A nanobody against a DUF5615 family PIN-like protein

The binder covers a surface made mostly of loops on a DUF5615 family PIN-like protein from Bacteroidota. The patch mixes aromatic rings and small polar groups with exposed backbone and scattered charges. Every structure and outcome here is computed, and none comes from an assay.

The target sequence: MKLLLDENLPKRLKSDLINHEVYTSAEMNWAGVTNGKLLELLVANNFDALLTFDKNLQYQQNFKHYSISVLVLTASDNRYQTLKPLMEKVKQLLVGDLSPGPIEVNLQ

The starting nanobody: QVQLQESGGGLVQAGGSLRVSCAASGRTFSLKATAWFRQAPGKEREFLAAMLRHDKTDYGDSVRGRFTISRDYAKNSVDLQLDGLRPEDTAVYYCAAVSRPVRVDRAELYDYWGQGTQVTVSS

Predicted complex (target, then binder):
Amino acid sequence: MKLLLDENLPKRLKSDLINHEVYTSAEMNWAGVTNGKLLELLVANNFDALLTFDKNLQYQQNFKHYSISVLVLTASDNRYQTLKPLMEKVKQLLVGDLSPGPIEVNLQ
Amino acid sequence: QVQLQESGGGLVQAGGSLRVSCAASGRTFSLKATAWFRQAPGKEREFLAAMLRHDKTDYGDSVRGRFTISRDYAKNSVDLQLDGLRPEDTAVYYCAAVSRPVRVDRAELYDYWGQGTQVTVSS
Repeated sequence: MKLLLDENLPKRLKSDLINHEVYTSAEMNWAGVTNGKLLELLVANNFDALLTFDKNLQYQQNFKHYSISVLVLTASDNRYQTLKPLMEKVKQLLVGDLSPGPIEVNLQ
Repeated sequence: QVQLQESGGGLVQAGGSLRVSCAASGRTFSLKATAWFRQAPGKEREFLAAMLRHDKTDYGDSVRGRFTISRDYAKNSVDLQLDGLRPEDTAVYYCAAVSRPVRVDRAELYDYWGQGTQVTVSS
């Protein structure tokens, strides 16, 4: 899959996703863009999914009419060591048929 | 490598109902979205509804509540139930599909198109 790591995720997570084509917002020069603009850019550049940290994307109207999947990693903070345990669930979701829109990923 | 065929159009009186069907053939398991659009003479194509993976749906604002999109698994079709029809609903109804994530209300993002089926609503 072609995946974007949002700017609020540690770049080190790329090392857990070696079977995928993974870019960061910084590598794409998309840091600081609005969520609506980010979704436009993802569609225009043929991305399959967005990975992000933070619940707020789930409630934003910018998702209206977008079918791209957004994996929302939920944990106490966004440090690599805190997020690493979620990556097995992320990898399992990525081999399956992803639901459109936001998908909550947590330890439960 | 996907073919789409619309059916079920016709003439109906105002207030009536009609069901249009989009039959898909070929490599249909790869489809991420199948949508219905319509186009009246002299107007741009208008987004009506989309069927996504996991039976998720999306509707255009002008038809929410009157039109219902559904999937018929046995026929491998995506159907649009048109209720409460008005003369201004008269148009050619088009089925479209795409195998990648898109903004579903943007017709230019769809790769596969049917030939269309005419719906005519008389007063």

Numbering runs sequentially along each chain, without an antibody scheme. The binder's CDR3 lies along target residues His65 to Ile68, while CDR2 reaches from His65 across to Asp97, Ser99 and Pro100. Each candidate is made from the working design, the best so far, and compared with it.

The first candidate has lysine in place of Arg103 and threonine in place of Val104, both in CDR3. The arginine rests against target His65 and Tyr66, and the valine touches His65 and pairs with its backbone. Predicted affinity falls sharply, and no reliable pose emerges. Charge and branching are conserved, so the flat guanidinium or the fully nonpolar valine may matter.

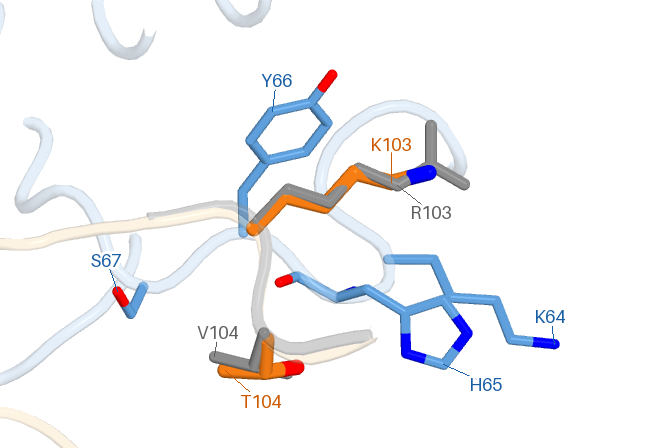
Lys103 and Thr104 overlaid on the earlier pose near target His65 and Tyr66, with old side chains gray, new ones orange and target residues blue. Each close-up shows one of several predicted models, with close polar atoms joined by dashes; the text follows the consensus of the predictions, so the two can differ.

Next comes glutamine in place of both Asp58 and Asp105. Both touch target His65, and Asp58, in CDR2, hydrogen bonds to its side chain and backbone. The candidate is predicted to bind far worse and has no dependable placement. Longer, neutral amides may suit the histidine less than short carboxylates.

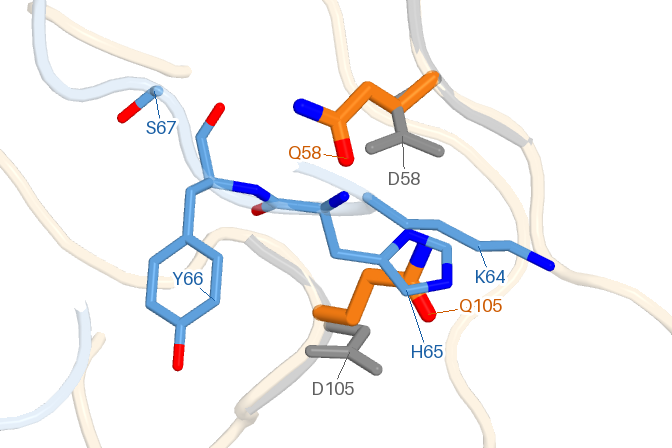
Gln58 and Gln105 overlaid on the earlier pose near target His65.

Tyrosine in place of Val102, isoleucine in place of Arg103 and histidine in place of Val104 rebuild the segment beside target His65 to Ser67, where Val102 hydrogen bonds to Ser67 through its backbone. Predicted binding is much weaker, with the pose uncertain. Rings may be too bulky where backbones approach so closely.

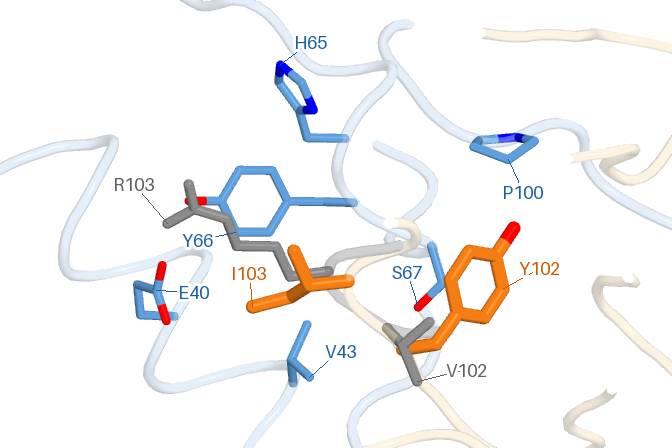
Tyr102 and Ile103 with target His65, Tyr66 and Ser67.

Another CDR3 candidate has tryptophan in place of Arg100, which grazes target Asn46, leucine in place of Val102, beside Ser67, and lysine in place of Arg103, against His65 and Tyr66. It is predicted to bind far more weakly and finds no settled position. Lysine at 103 is again a suspect, though never alone.

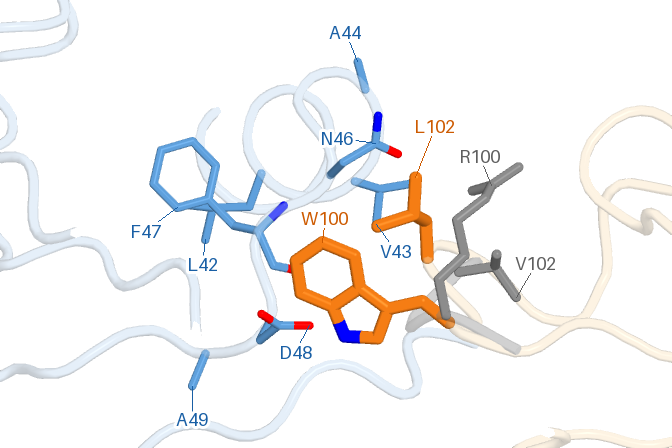
Trp100 and Leu102 overlaid on the earlier pose near target Asn46, Phe47 and Asp48.

In CDR2, isoleucine in place of Leu52, which lies against target Ser67 and Pro100, comes with tyrosine in place of Asp58, the hydrogen bonding partner of His65. Predicted affinity drops steeply, leaving no trustworthy contacts. A large ring probably cannot reproduce the aspartate's bonds.

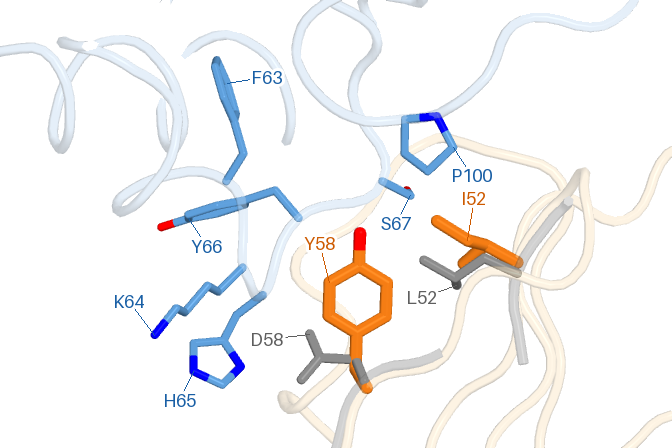
Tyr58 and Ile52 with target His65, Ser67 and Pro100.

Glutamine in place of Arg53 is paired with serine in place of Arg103. Arg53 forms a salt bridge with target Asp97 and touches Pro100, while Arg103 covers His65 and Tyr66. The pair is predicted to bind much worse. Gln53 keeps only Pro100 and Ser103 only Tyr66. The binder's Phe47 now meets His65, but its His54 and Lys56 lose bonds to the Asp97 and Ser99 side chains, so both patches probably loosen.

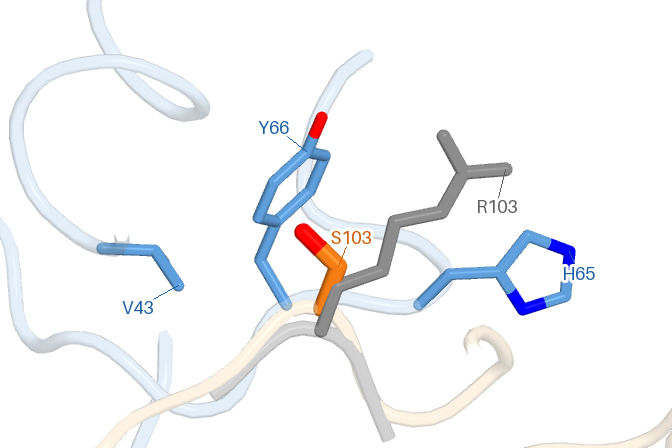
Ser103 with target Val43, His65 and Tyr66.

The next candidate has proline in place of Lys32, methionine in place of Leu52 and asparagine in place of Pro101. Lys32, in CDR1, has no steady contact, Leu52 meets target Ser67 and Pro100, and Pro101 sits against Asp48 and Ile68. It is predicted to bind better and becomes the working design. Asn101 hydrogen bonds to target Ser67 and the backbone of target Phe47 while still touching Ile68. Met52 keeps the leucine's partners, and Pro32 brushes Ser67. The new bonds plausibly outweigh those lost from His54 to the Asp97 side chain, Lys56 to Ser99 and Asp58 to the His65 backbone, though no change is isolated.

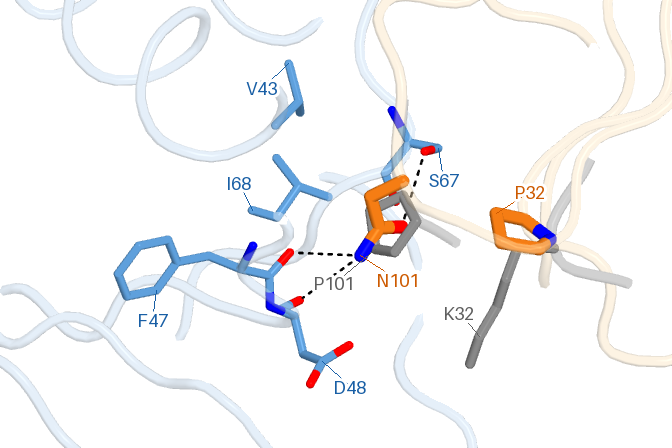
Asn101 and Pro32 with target Phe47, Asp48, Ser67 and Ile68.

With serine in place of Pro32 and glutamine in place of Met52, both neighbors of target Ser67 turn polar. Predicted affinity falls a long way, and the binder cannot be placed reliably. Position 52 may need a nonpolar surface against target Pro100, or the proline may brace CDR1.

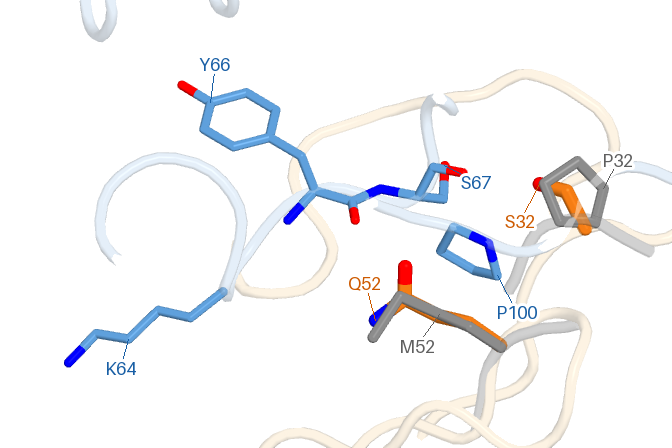
Gln52 and Ser32 overlaid on the earlier pose near target Ser67 and Pro100.

Leucine returns in place of Met52, against target Ser67 and Pro100, alongside glycine in place of His54, which touches Asp97 and Ser99 and bonds to the Asp97 backbone. This is predicted to bind worse. Leu52 keeps its partners, but Gly54 has no steady contact and Arg53 loses its salt bridge. The binder gains contacts from Asp58 to the His65 backbone, Asp61 to Lys64 and Val104 to Ser67, so the contacts give no clear explanation.

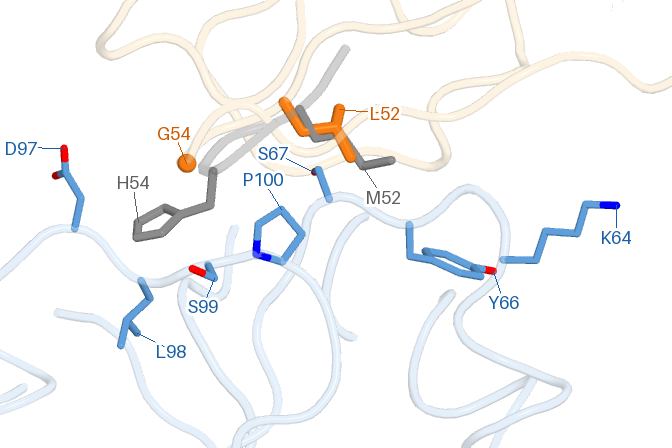
Leu52 and Gly54 with target Ser67, Asp97, Ser99 and Pro100.

Glycine in place of His54, beside target Asp97 and Ser99, now accompanies arginine in place of Pro32, at the edge of Ser67. The candidate is predicted to bind much more weakly. Gly54 again lacks a partner, while Arg32 forms a salt bridge with target Asp48. That exposed ion pair may not repay the loss of proline's rigidity.

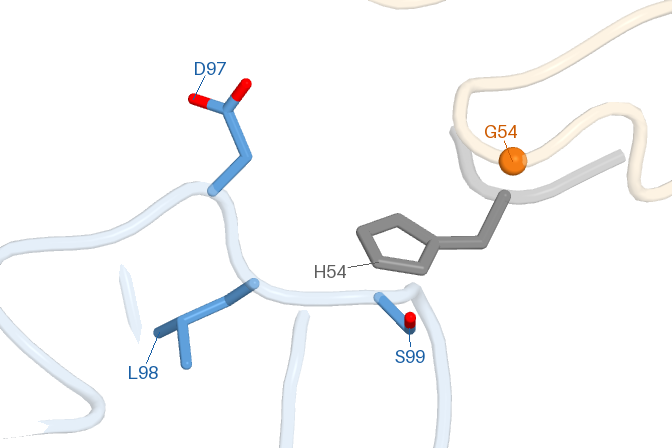
Gly54 with target Asp97, Leu98 and Ser99.

Phenylalanine in place of Pro32, near target Ser67, is combined with lysine in place of Asp105, against His65. Predicted affinity falls heavily, without a credible pose. Either the added bulk or the reversed charge could be responsible.

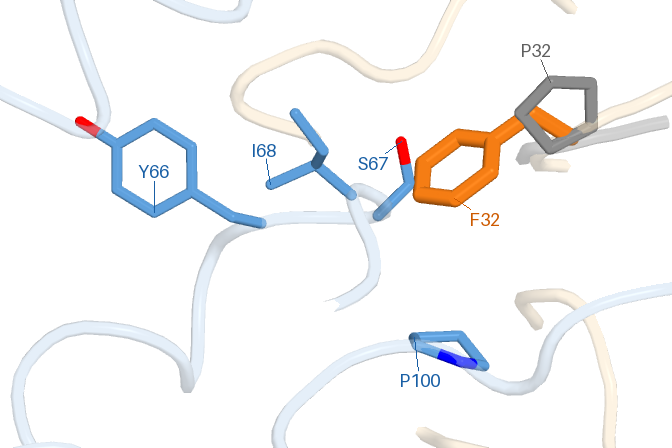
Phe32 overlaid on the earlier pose near target Ser67 and Ile68.

Glycine in place of Arg103 and serine in place of Val104 shrink the side chains that lie over target His65 and Tyr66. This candidate is predicted to bind far worse, and its position is unresolved. It probably leaves those rings uncovered and the loop too flexible.

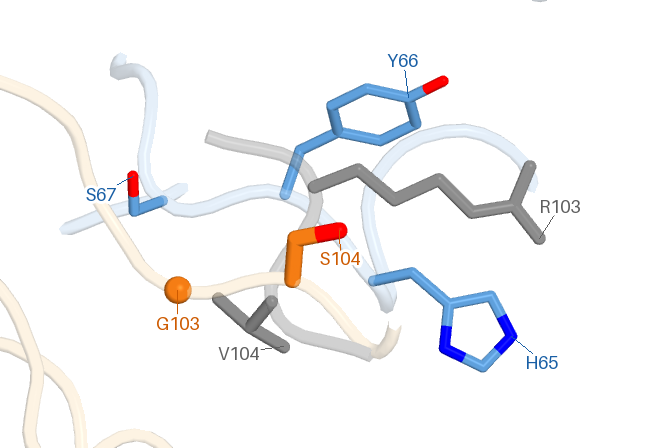
Gly103 and Ser104 overlaid on the earlier pose near target His65 and Tyr66.

The following candidate has leucine in place of Met52 and arginine in place of Lys56, both touching target Pro100, plus proline in place of Arg103, over His65 and Tyr66. Predicted binding weakens greatly, with no firm pose. Proline removes the arginine's reach and may bend the backbone between the bonds on either side.

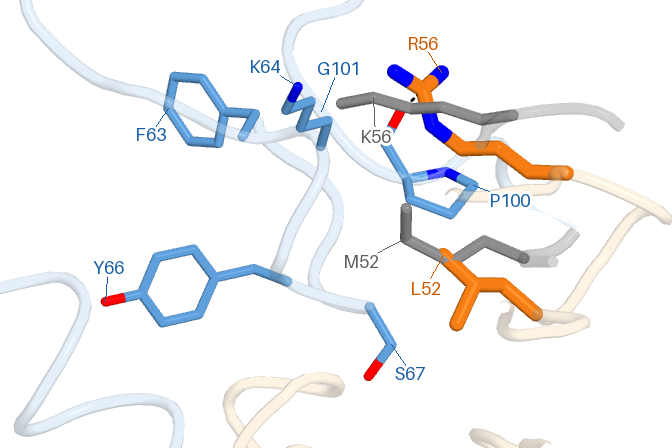
Arg56 and Leu52 overlaid with target Ser67 and Pro100.

Arginine in place of Met52, against target Ser67 and Pro100, joins proline in place of Val102 and threonine in place of Val104, the valines that pair with the Ser67 and His65 backbone. The result is predicted to bind far more weakly and cannot be positioned with confidence. Proline has no backbone NH to donate, and arginine brings charge to a nonpolar contact; either could contribute.

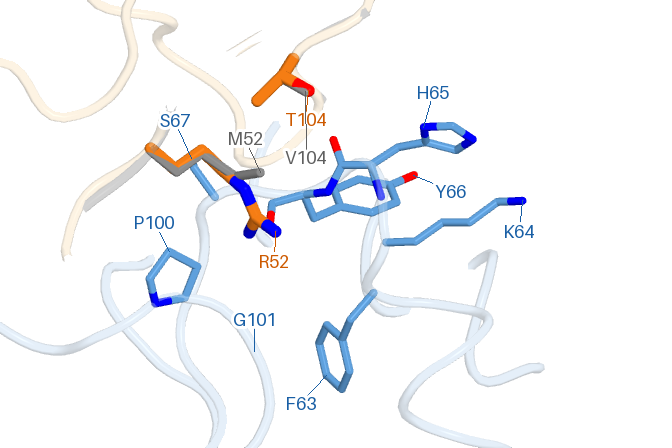
Arg52 and Thr104 overlaid on the earlier pose near target His65, Ser67 and Pro100.

Glycine goes in place of both His54, beside target Asp97 and Ser99, and Asp105, against His65. Predicted affinity is about the same, and the working design stays. Gly54 just reaches Ser99, Gly105 has no steady contact, and the Arg53 salt bridge disappears. Neither side chain seems essential, which shifts suspicion to the changes that accompanied Gly54 earlier.

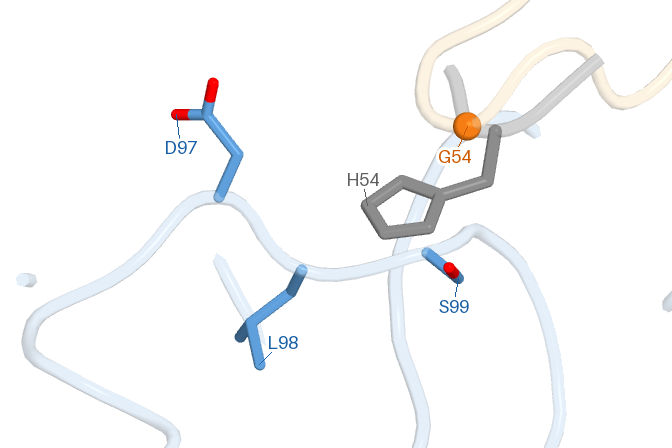
Gly54 with target Asp97, Leu98 and Ser99.

Asparagine in place of Pro32, near target Ser67, comes with serine in place of Asn101, which bonds to Ser67 and the backbone of target Phe47. Predicted affinity falls sharply. Asn32 gains a hydrogen bond to Ser67, but Ser101 keeps only the Ile68 contact. Serine is probably too short to bridge the target's loops, and losing the proline may add to the cost.

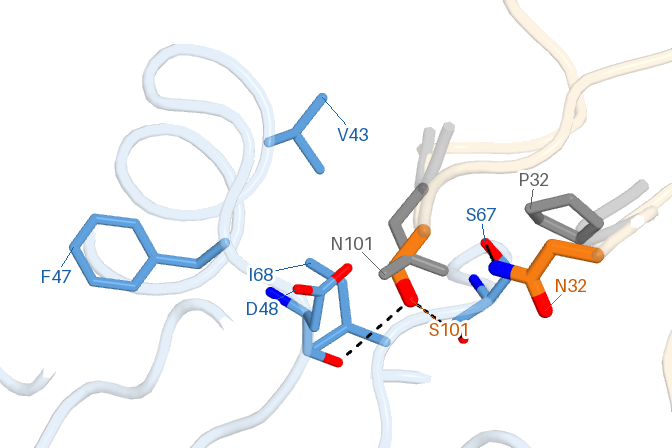
Ser101 and Asn32 with target Phe47, Ser67 and Ile68.

Proline in place of the binder's Arg100, which skims target Asn46 and Ser67, is tried with tyrosine in place of Asp105, against His65. The candidate is predicted to bind much worse and has no convincing pose. Such modest contacts hardly explain this; a distorted or crowded CDR3 might.

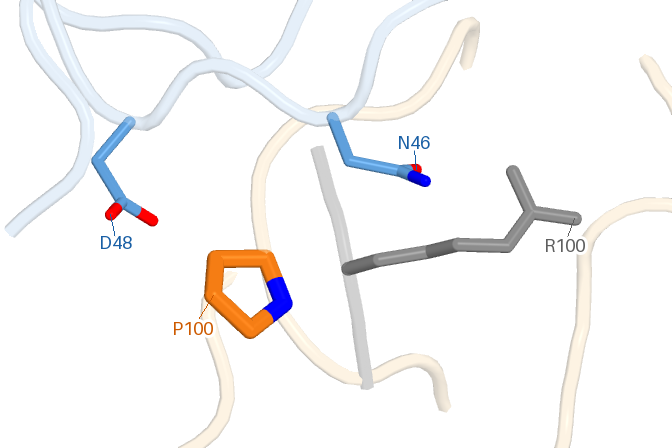
The binder's Pro100 with target Asn46 and Asp48.

Serine in place of Phe29, a CDR1 residue without steady contact, accompanies leucine in place of His54, which touches target Ser99 and bonds to the Asp97 backbone. Predicted affinity rises, making this the working design. Leu54 lies against Asp97 and Ser99, while Ser29 stays off the target. The binder's Ser30 now hydrogen bonds to Asp97, Arg53 trades its salt bridge for simple contact with that residue, and Asp61 pairs with target Lys64. CDR1 may have resettled, or leucine may fit more snugly.

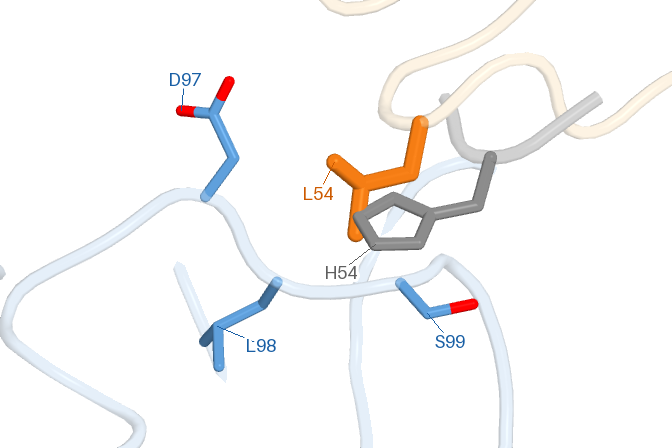
Leu54 with target Asp97, Leu98 and Ser99.

Isoleucine in place of Val102, which bonds to target Ser67, is combined with aspartate in place of Leu109, a CDR3 residue with no steady contact. This is predicted to bind more tightly and becomes the working design. Ile102 preserves the bonds to Ser67, and Asp109 stays clear of the target. The binder's Arg106 gains a salt bridge with Glu40, on a target helix, while Asp61 loses Lys64. Isoleucine keeps the branching that favors an extended backbone, and Asp109 may reorient the loop, but their effects cannot be separated.

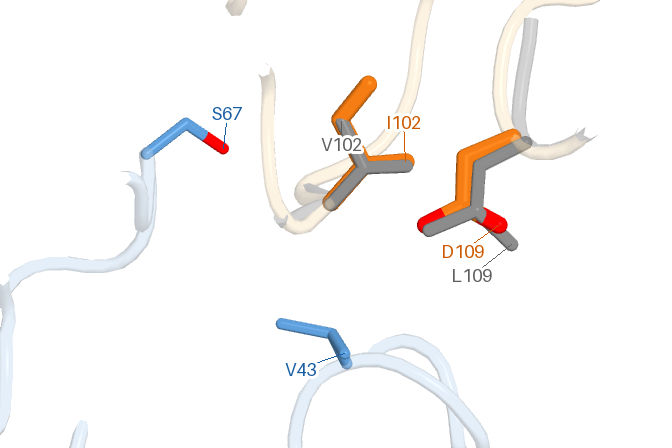
Ile102 with target Val43 and Ser67.

That candidate is the best overall, predicted to bind far better than the start and with a confidently modelled interface. It carries Ser29, Pro32, Met52, Leu54, Asn101, Ile102 and Asp109.

The final sequence: QVQLQESGGGLVQAGGSLRVSCAASGRTSSLPATAWFRQAPGKEREFLAAMMRLDKTDYGDSVRGRFTISRDYAKNSVDLQLDGLRPEDTAVYYCAAVSRNIRVDRAEDYDYWGQGTQVTVSS

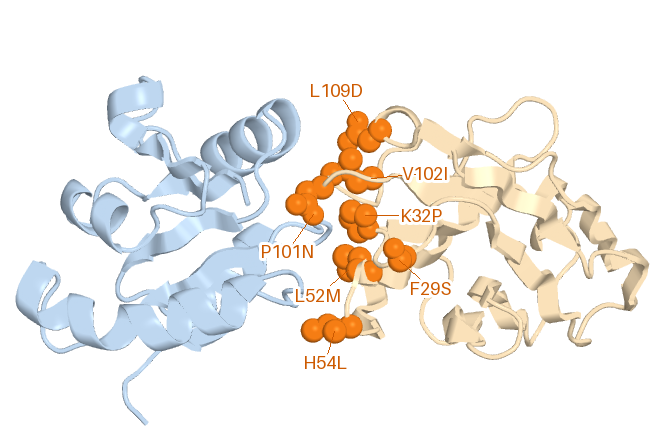
The final complex, with the target pale blue, the binder pale orange and side chains that differ from the start as orange spheres.

Since changes always come in groups, the preferences at single positions are inferences. The predictions favor a CDR3 that pairs backbone to backbone with target His65 and Ser67, using isoleucine or valine at 102 and valine at 104. Between them, Arg103 covers the His65 and Tyr66 rings, and every candidate replacing it is predicted to bind far worse. Asparagine at 101 suits the gap between target Ser67 and the Phe47 backbone, and Asp58 supplies a short polar partner for His65.

Around that core, the predictions favor proline at 32, a nonpolar side chain such as methionine at 52 against target Pro100, and leucine at 54 over Asp97 and Ser99. Ser30 and Arg106 add polar contacts with target Asp97 and Glu40. Salt bridges alone are a poor guide, since the one from Arg53 proves dispensable and the one from Arg32 rescues nothing. The predictions argue against rings or proline at 102 to 104, polar side chains at 52 or 104, and anything larger than aspartate at 58 or 105.